# Fitting a minibinder to a Flavobacteriales beta-propeller

The binder covers a surface of loops, short helices and strands on a six-bladed beta-propeller from Flavobacteriales. The patch is rich in tyrosines, whose rings offer both packing and hydrogen bonds, with charged side chains scattered among them.

Target sequence: MKQIYNLAILAFIIAGCTSQDKDQTWQLSETIALEGVNPIGIAASDNGIWLSDGDHNRVVLIDDNGKTLKVIDSLDRPMHIATEGNEIIIPQYGNDEVIRFRESAKTVITTKDSLDAPAGVDVRGNEIAIADFYNNKIHYSSNGTDWMTFGKEGKADGDFYYPTDVQITENEIWVADAYNNRVQSFTKNGTHIRTVGVDQDLNAATGIFVTENEIFVTDFENNRIVVFDMAGRFKQEIKDGISKPTDVLVRENKLYVTNYKGSNLTAYTLKEALDVIPEEEHDHDDHEH

Starting binder, 81 residues: MRRKLSPKEEEREKLRKLARKVAHYLVNPPGSGPEPSESYGKKLFEAMRKEMEGASEEGKELFREFLISDLKREAKLRAER

Modelled complex:
Amino acid sequence: MKQIYNLAILAFIIAGCTSQDKDQTWQLSETIALEGVNPIGIAASDNGIWLSDGDHNRVVLIDDNGKTLKVIDSLDRPMHIATEGNEIIIPQYGNDEVIRFRESAKTVITTKDSLDAPAGVDVRGNEIAIADFYNNKIHYSSNGTDWMTFGKEGKADGDFYYPTDVQITENEIWVADAYNNRVQSFTKNGTHIRTVGVDQDLNAATGIFVTENEIFVTDFENNRIVVFDMAGRFKQEIKDGISKPTDVLVRENKLYVTNYKGSNLTAYTLKEALDVIPEEEHDHDDHEH
Amino acid sequence: MRRKLSPKEEEREKLRKLARKVAHYLVNPPGSGPEPSESYGKKLFEAMRKEMEGASEEGKELFREFLISDLKREAKLRAER
Repeated sequence: MKQIYNLAILAFIIAGCTSQDKDQTWQLSETIALEGVNPIGIAASDNGIWLSDGDHNRVVLIDDNGKTLKVIDSLDRPMHIATEGNEIIIPQYGNDEVIRFRESAKTVITTKDSLDAPAGVDVRGNEIAIADFYNNKIHYSSNGTDWMTFGKEGKADGDFYYPTDVQITENEIWVADAYNNRVQSFTKNGTHIRTVGVDQDLNAATGIFVTENEIFVTDFENNRIVVFDMAGRFKQEIKDGISKPTDVLVRENKLYVTNYKGSNLTAYTLKEALDVIPEEEHDHDDHEH
Repeated sequence: MRRKLSPKEEEREKLRKLARKVAHYLVNPPGSGPEPSESYGKKLFEAMRKEMEGASEEGKELFREFLISDLKREAKLRAER
């Protein structure tokens, strides 16, 4: 009586869990050569993909083939960029300014406190966040005019060593705490929520991208992307095609990685992991293993 | 954060920040990562030269102490990378 129901319930639970939620991985689909661009930051636009080329003091808009469509030059080491509508927002590590470029006009974003080598920016509607590298702080405004800061130099939760990238989600602010080799998230009031990646031996966690389902981290010195679920649990390591990765973007079911040393973009699509067809080698392994 | 620094405290903080940036740049030169550049380094070392030309002997010694400490810290962080 109870045994029969317990066995049926257990079998149903096991079958449901094993059939639905595993076996997909990000797999390399394309390598996109760039025209003399050493990419650092990446952001989507309606007309293509913006890349920062800090070594050449410019940002470039590229098409799907890596062809340069537009250049904004005369910058001072642009880093992790963002887009909102028809605007591109550019942190300039070299001159301590963050600029907004709109309809061929430049304006400087004025923060309450001064910046020191800003390395990253994000915008979401009227919200703005800036990773302030040498000050070990995030500057945040919910409306573009009223500013707060959070963070200080250190290794404790809520502290930073050289934050490089930042992303605003609906309820959180995510930070690449690059030289503490981790990612952290915060409330919109600057209260620490979680720390991600500390058990993954990250080395210079320079770029992040957060979706509703996954957290992507560039592991610069280890030449890989590490992917986590929203609970911060490890999901995947991506090494194929990756060379000194600086930033990531997810758009239209594709993951893009900027390969600074490779001077290219690599693109990945999500495919079944069991899509790897057992080949003749498995049959021949009987003679050796 | 509301506290106003005395002129001496302002000088100390300026020297500490400058030493940190110089140490970081020396350990992480252009080519070592995406952040450092030659143009940034030129501006940084010019700022250091100007500051040292105007500094008292006490200020120069303080900068030297900060720089040595920060070099050790940056080298440790680099070795762990």

Every structure and outcome here is computed rather than measured, with each effect derived by comparing predicted interfaces.

At the start, the binder's first helix lies against target Asp116, Phe133 and Tyr134. The following loop reaches target Arg77, Tyr179 and Phe220. The second helix meets target Tyr93, and the third meets target Glu153, Tyr161 and Tyr162. Each design is built on the current lead, the best design so far.

## 1. Lysine 21 to arginine, glycine 33 to threonine, proline 36 to leucine

These substitutions are predicted to be affinity-enhancing. In the first helix, binder Arg21 keeps lysine's packing on target Tyr134 and salt bridge to Asp116, while its broader charged group also reaches target Asp96 and the Tyr93 backbone. Binder Lys17 joins the same acidic patch.

In the binder's loop, Thr33 rests against target Tyr179, whereas glycine only grazed the surface, and Leu36 makes no lasting contact. Better charge pairing and packing plausibly help, but the credit cannot be divided. All three carry forward in the current lead.

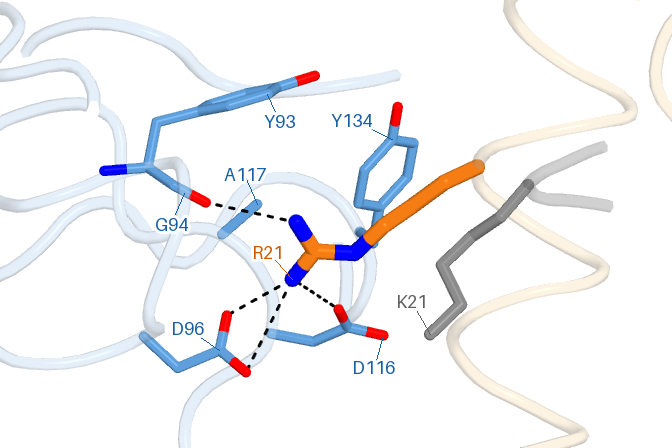
Lysine 21 to arginine, with the old side chain gray, the new one orange, and target residues including Tyr93, Asp96, Asp116 and Tyr134 blue. Here and below, any dashes link polar atoms that lie close in one sampled model; the description keeps to bonds found in a majority of the models.

## 2. Histidine 24 to isoleucine, serine 32 to leucine, serine 37 to glutamate

This set is expected to weaken the complex greatly, and is dropped. The binder adopts a different pose. Its first-helix His24 sat among target Phe133, Tyr134 and Tyr162 and hydrogen-bonded to Tyr134; isoleucine only brushes the tyrosines. In the loop, binder Leu32 now presses on target Thr206 and Phe220, while binder Glu37 trades serine's hydrogen bonds with target Asp55 and Arg77 for a bond to Tyr134. Any of these substitutions could drive the shift.

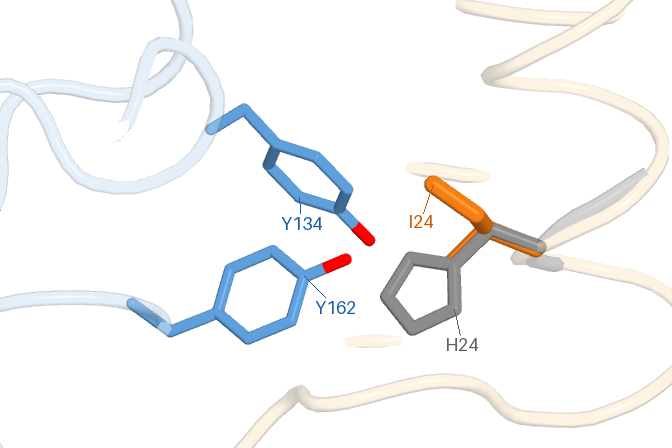
Histidine 24 to isoleucine beside target Tyr134 and Tyr162, with the old binder laid onto the new pose.

## 3. Serine 32 to tyrosine

Against the current lead, the computed outcome is strongly negative for binding. Binder Ser32 only skims target Phe220 and Glu221, yet with tyrosine there the binder cannot be placed reliably. No new contacts can be read, although a large ring may simply not fit this part of the loop. Serine stays.

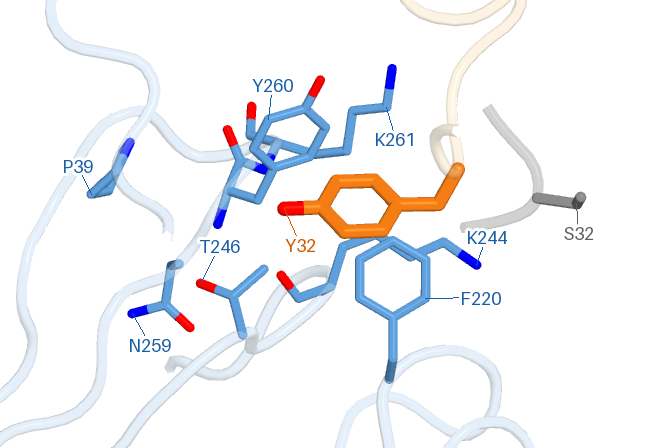
Serine 32 to tyrosine, laid onto the earlier pose near target Phe220, Thr246 and Tyr260.

## 4. Lysine 17 to methionine, histidine 24 to isoleucine, proline 34 to phenylalanine

What these substitutions do to predicted binding is weaken it sharply. No dependable pose emerges, so only the old contacts offer clues. Methionine cannot form binder Lys17's salt bridge to target Asp96, and isoleucine lacks binder His24's polar ring. Phenylalanine replaces the compact binder Pro34, which fitted against target Thr206, Phe220 and Thr246. Each loss could matter, and none of the substitutions is kept.

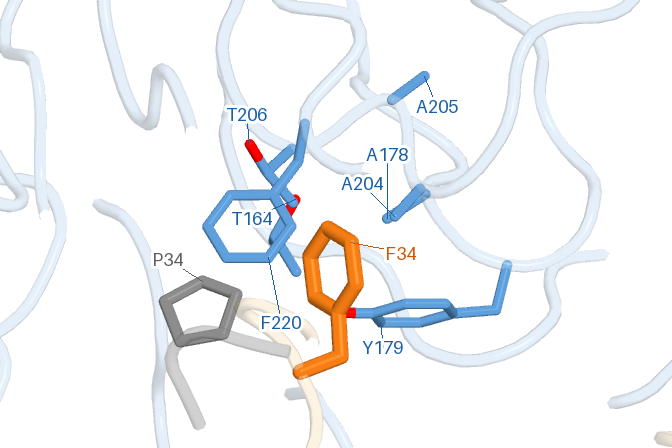
Proline 34 to phenylalanine, laid onto the earlier pose near target Tyr179, Thr206 and Phe220.

## 5. Leucine 77 to valine

This substitution is modelled as affinity-neutral. In the third helix, binder Val77 leans on target Tyr161 as leucine did, so a smaller hydrophobic group seems sufficient for that contact. Binder Glu80 gains a hydrogen bond to the same tyrosine without evident benefit. The current lead stands.

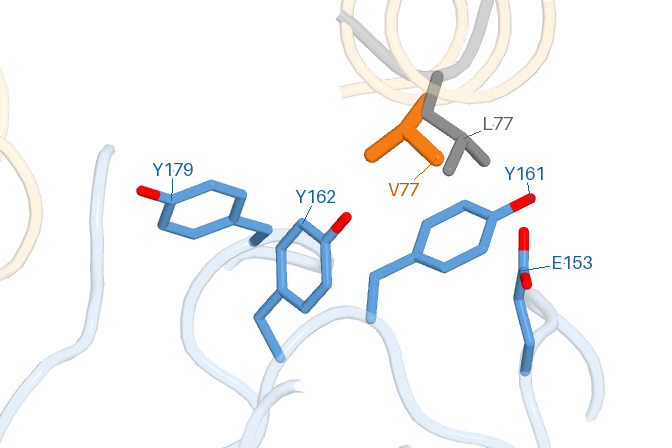
Leucine 77 to valine, with target Glu153, Tyr161, Tyr162 and Tyr179.

## 6. Arginine 20 to alanine, glutamate 35 to aspartate, tyrosine 40 to tryptophan

These changes are expected to weaken the complex. Binder Ala20 gives up most of arginine's contact with target Tyr134. The shorter binder Asp35 still hydrogen-bonds to target Tyr179 but no longer packs against it or Met79. In the second helix, binder Trp40 keeps tyrosine's contacts and adds target Gly94.

Binder His24 also loses its hydrogen bond to target Tyr134. Shortened side chains may loosen the fit around the aromatic rings, though no single cause is isolated. The set is discarded.

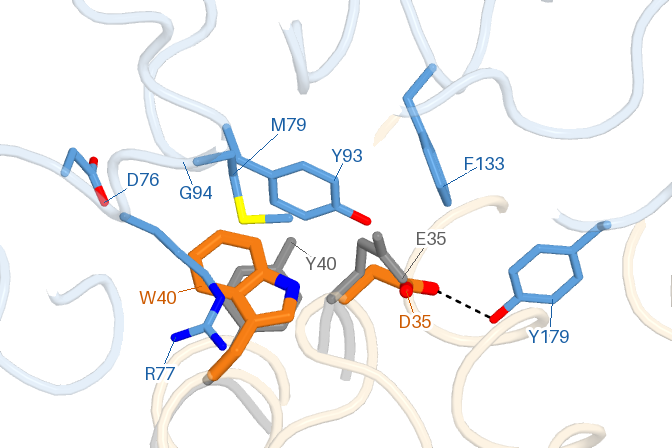
Glutamate 35 to aspartate and tyrosine 40 to tryptophan, with target Arg77, Met79, Tyr93, Phe133 and Tyr179.

## 7. Leucine 77 to isoleucine

Compared with the current lead, the computed outcome is positive for binding. Binder Ile77 touches target Tyr162 as well as Tyr161. Binder His24 and Thr33 gain hydrogen bonds to target Tyr179, although His24 leaves target Tyr162 and binder Glu35 loses some packing.

Isoleucine combines leucine's size with valine's branching near the backbone. Neither of those residues packs on Tyr162, so the combination probably matters. This design becomes the current lead.

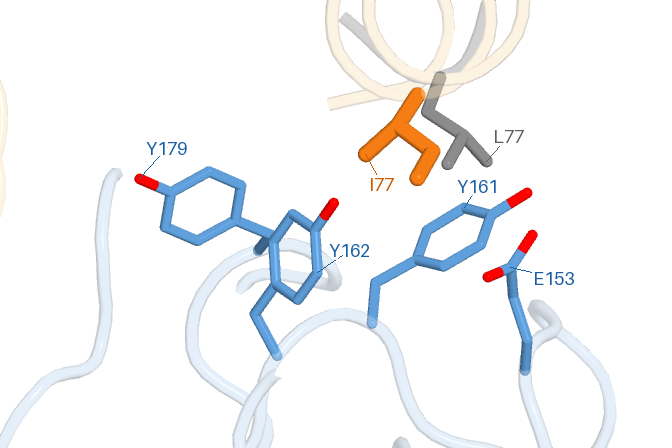
Leucine 77 to isoleucine, with target Glu153, Tyr161, Tyr162 and Tyr179.

## 8. Serine 39 to proline

This substitution leaves predicted binding about as it is. Binder Ser39, in the second helix, hydrogen-bonds to target Asp55, whereas proline makes no persistent contact. That bond appears dispensable, or is offset by a new backbone hydrogen bond between binder Arg81 and target Asn181. Proline is not adopted.

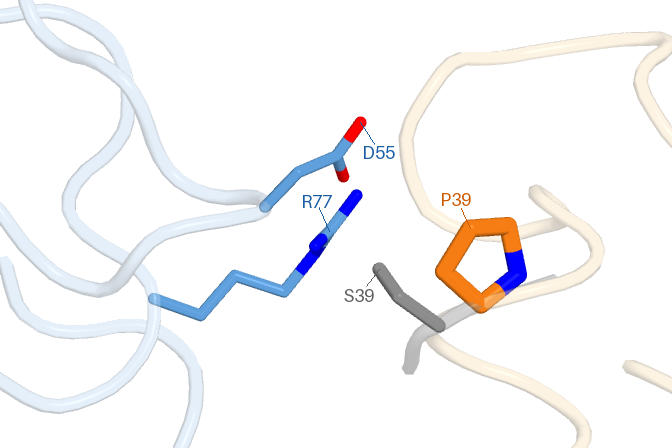
Serine 39 to proline, with target Asp55 and Arg77.

## 9. Glutamate 35 to phenylalanine, serine 39 to proline, glutamate 51 to valine

The prediction for this trio is affinity-neutral. Binder Phe35 loses glutamate's hydrogen bond to target Tyr179 but extends its packing beyond target Tyr93 and Phe133 to Met79, Ala119 and Thr164. Binder Tyr40 meanwhile parts from target Tyr93, so gains and losses may cancel. Binder Pro39 just grazes target Asp55, and binder position 51 stays off the interface. Nothing carries forward.

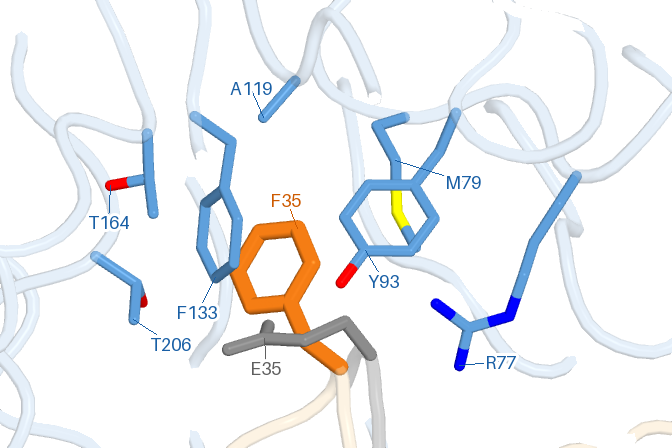
Glutamate 35 to phenylalanine, with target Met79, Tyr93, Ala119, Phe133 and Thr164.

## 10. Tyrosine 25 to phenylalanine, glutamate 35 to phenylalanine, alanine 75 to arginine

These substitutions are expected to leave the complex about as strong as before. Binder Phe35 again exchanges a hydrogen bond for wider packing, apparently an even trade. Binder positions 25 and 75 have no regular target partner before or after. The current lead is retained.

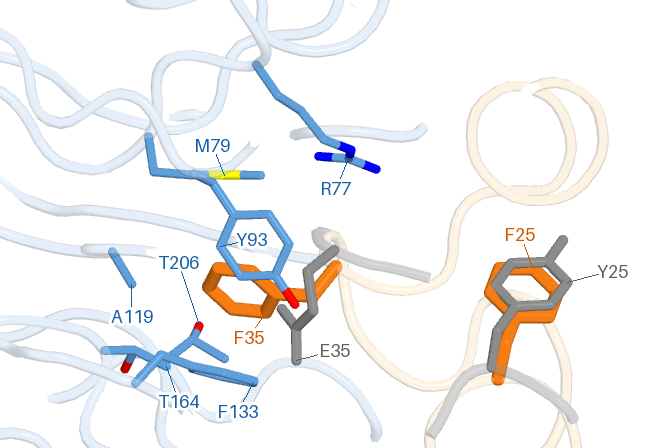
Glutamate 35 to phenylalanine and tyrosine 25 to phenylalanine, with target Met79, Tyr93 and Phe133.

## 11. Serine 32 to isoleucine, glutamate 35 to leucine, arginine 73 to asparagine

The computed comparison with the current lead is negative for binding. In the third helix, binder Asn73 reduces arginine's salt bridge with target Glu153 to a hydrogen bond. Binder Leu35 adds packing on target Met79 but cannot hydrogen-bond to Tyr179, and binder Thr33 loses its bond there too. Binder Ile32 gains a backbone hydrogen bond with target Glu221, yet adds bulk where tyrosine fared badly. Either the polar losses or the bulk could be responsible, and the design is set aside.

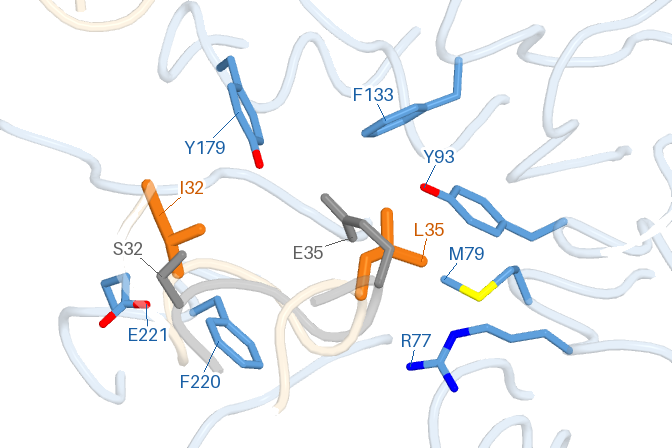
Glutamate 35 to leucine and serine 32 to isoleucine, with target Met79, Tyr93, Tyr179, Phe220 and Glu221.

## 12. Glutamate 35 to tyrosine

This change is predicted to be affinity-neutral. Binder Tyr35 adds packing on target Met79, Thr164 and Thr206, and hydrogen-bonds with target His80 and Arg77 instead of Tyr179. Binder Ser39 loses its bond to target Asp55, and binder Tyr40 its packing on target Tyr93. The site seems to accept a ring without rewarding it, and glutamate stays.

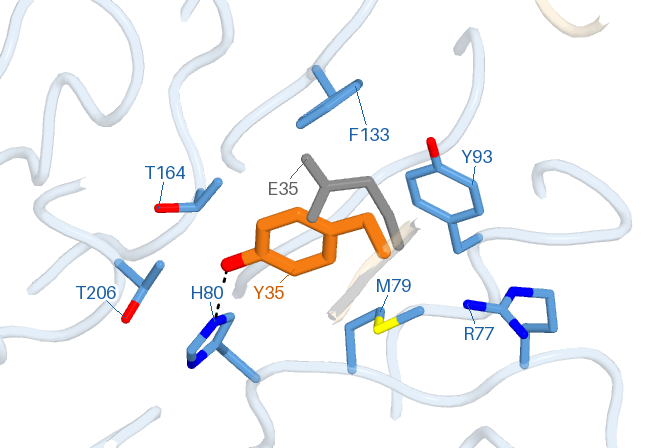
Glutamate 35 to tyrosine, with target Arg77, Met79, His80, Tyr93 and Phe133.

## 13. Alanine 47 to arginine, lysine 50 to glutamate, arginine 78 to alanine

This set is expected to leave binding essentially unchanged. These positions in the binder's second and third helices engage the target in neither version, which probably explains why altering their charges matters little. The substitutions are not kept.

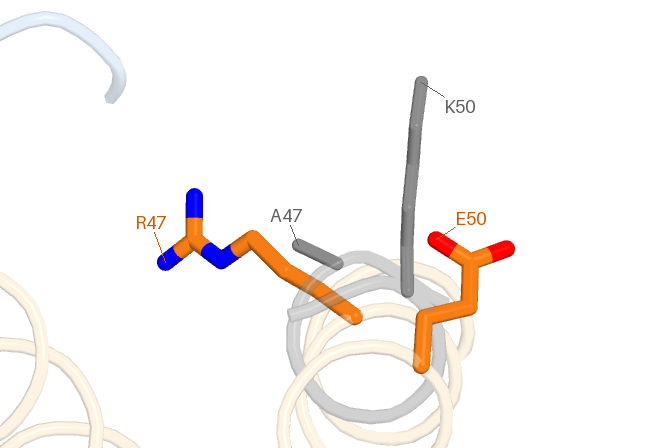
Alanine 47 to arginine and lysine 50 to glutamate, with no target residue close enough to draw.

## 14. Glutamate 11 to leucine

Against the current lead, the computed outcome is flat for binding. Neither side chain holds a target contact from this first-helix position. Binder Ser39 again loses its hydrogen bond to target Asp55 at no apparent cost. The current lead remains.

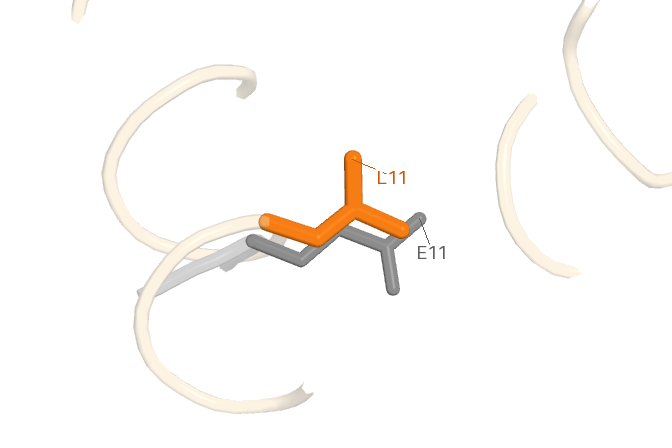
Glutamate 11 to leucine, with no target residue near enough to show.

## 15. Arginine 20 to proline, leucine 36 to methionine, lysine 76 to glycine

What this set does to modelled binding is weaken it severely. In the current lead, binder Arg20 packs and hydrogen-bonds with target Tyr134 and Tyr162 and pairs with Glu153; proline retains only the Tyr134 packing. Binder Met36 touches the target lightly and Gly76 has no stable contact, while binder Arg16, His24 and Thr33 lose polar interactions. Proline and glycine both tend to destabilize helices, which may compound the loss of arginine. The set is rejected.

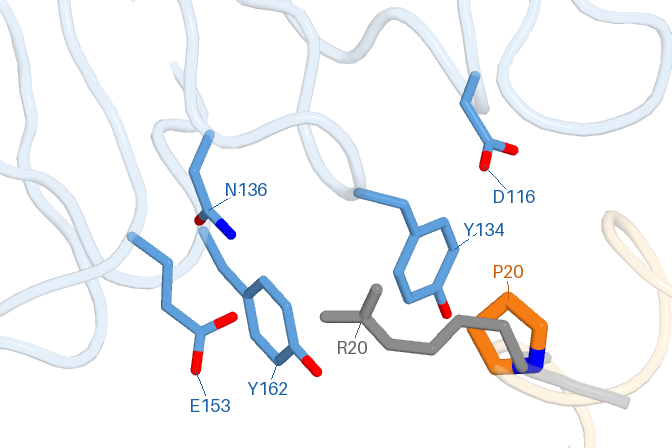
Arginine 20 to proline, with target Asp116, Tyr134, Glu153 and Tyr162.

## What this target wants from a binder

Design 7 is the overall best, with predicted binding far better than the start. It carries lysine 21 to arginine, glycine 33 to threonine, proline 36 to leucine and leucine 77 to isoleucine.

Final sequence: MRRKLSPKEEEREKLRKLARRVAHYLVNPPGSTPELSESYGKKLFEAMRKEMEGASEEGKELFREFLISDLKREAKIRAER

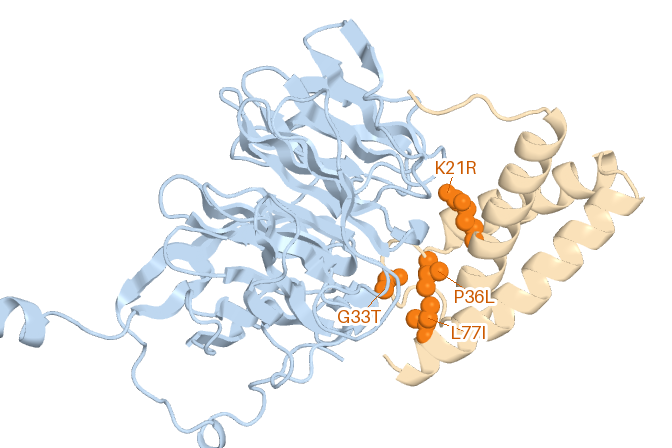
The whole final complex, with the target pale blue, the binder pale orange and side chains that differ from the start as orange spheres.

The predictions favor a positively charged first helix, with binder Arg16, Lys17 and Arg21 facing the target's Asp96 and Asp116 patch. Binder Arg20 and third-helix Arg73 pair with target Glu153. Against the target's tyrosines, the favored side chains either combine packing with hydrogen bonding, like binder His24 and Thr33, or have a well-matched hydrophobic shape, like binder Ile77, the only gain isolated to one substitution.

In the binder's loop, the predictions favor a small Ser32, a compact Pro34 and a polar Ser37, although the last two change only alongside other substitutions. Binder position 35 accepts glutamate, phenylalanine or tyrosine about equally, while aspartate and leucine appear only in combinations predicted to bind less well.

On the binder, the computed results argue against bulk at position 32 and, less directly, against replacing Arg20 or His24 or putting proline or glycine within the first and third helices. Substitutions away from the interface bring no predicted gain.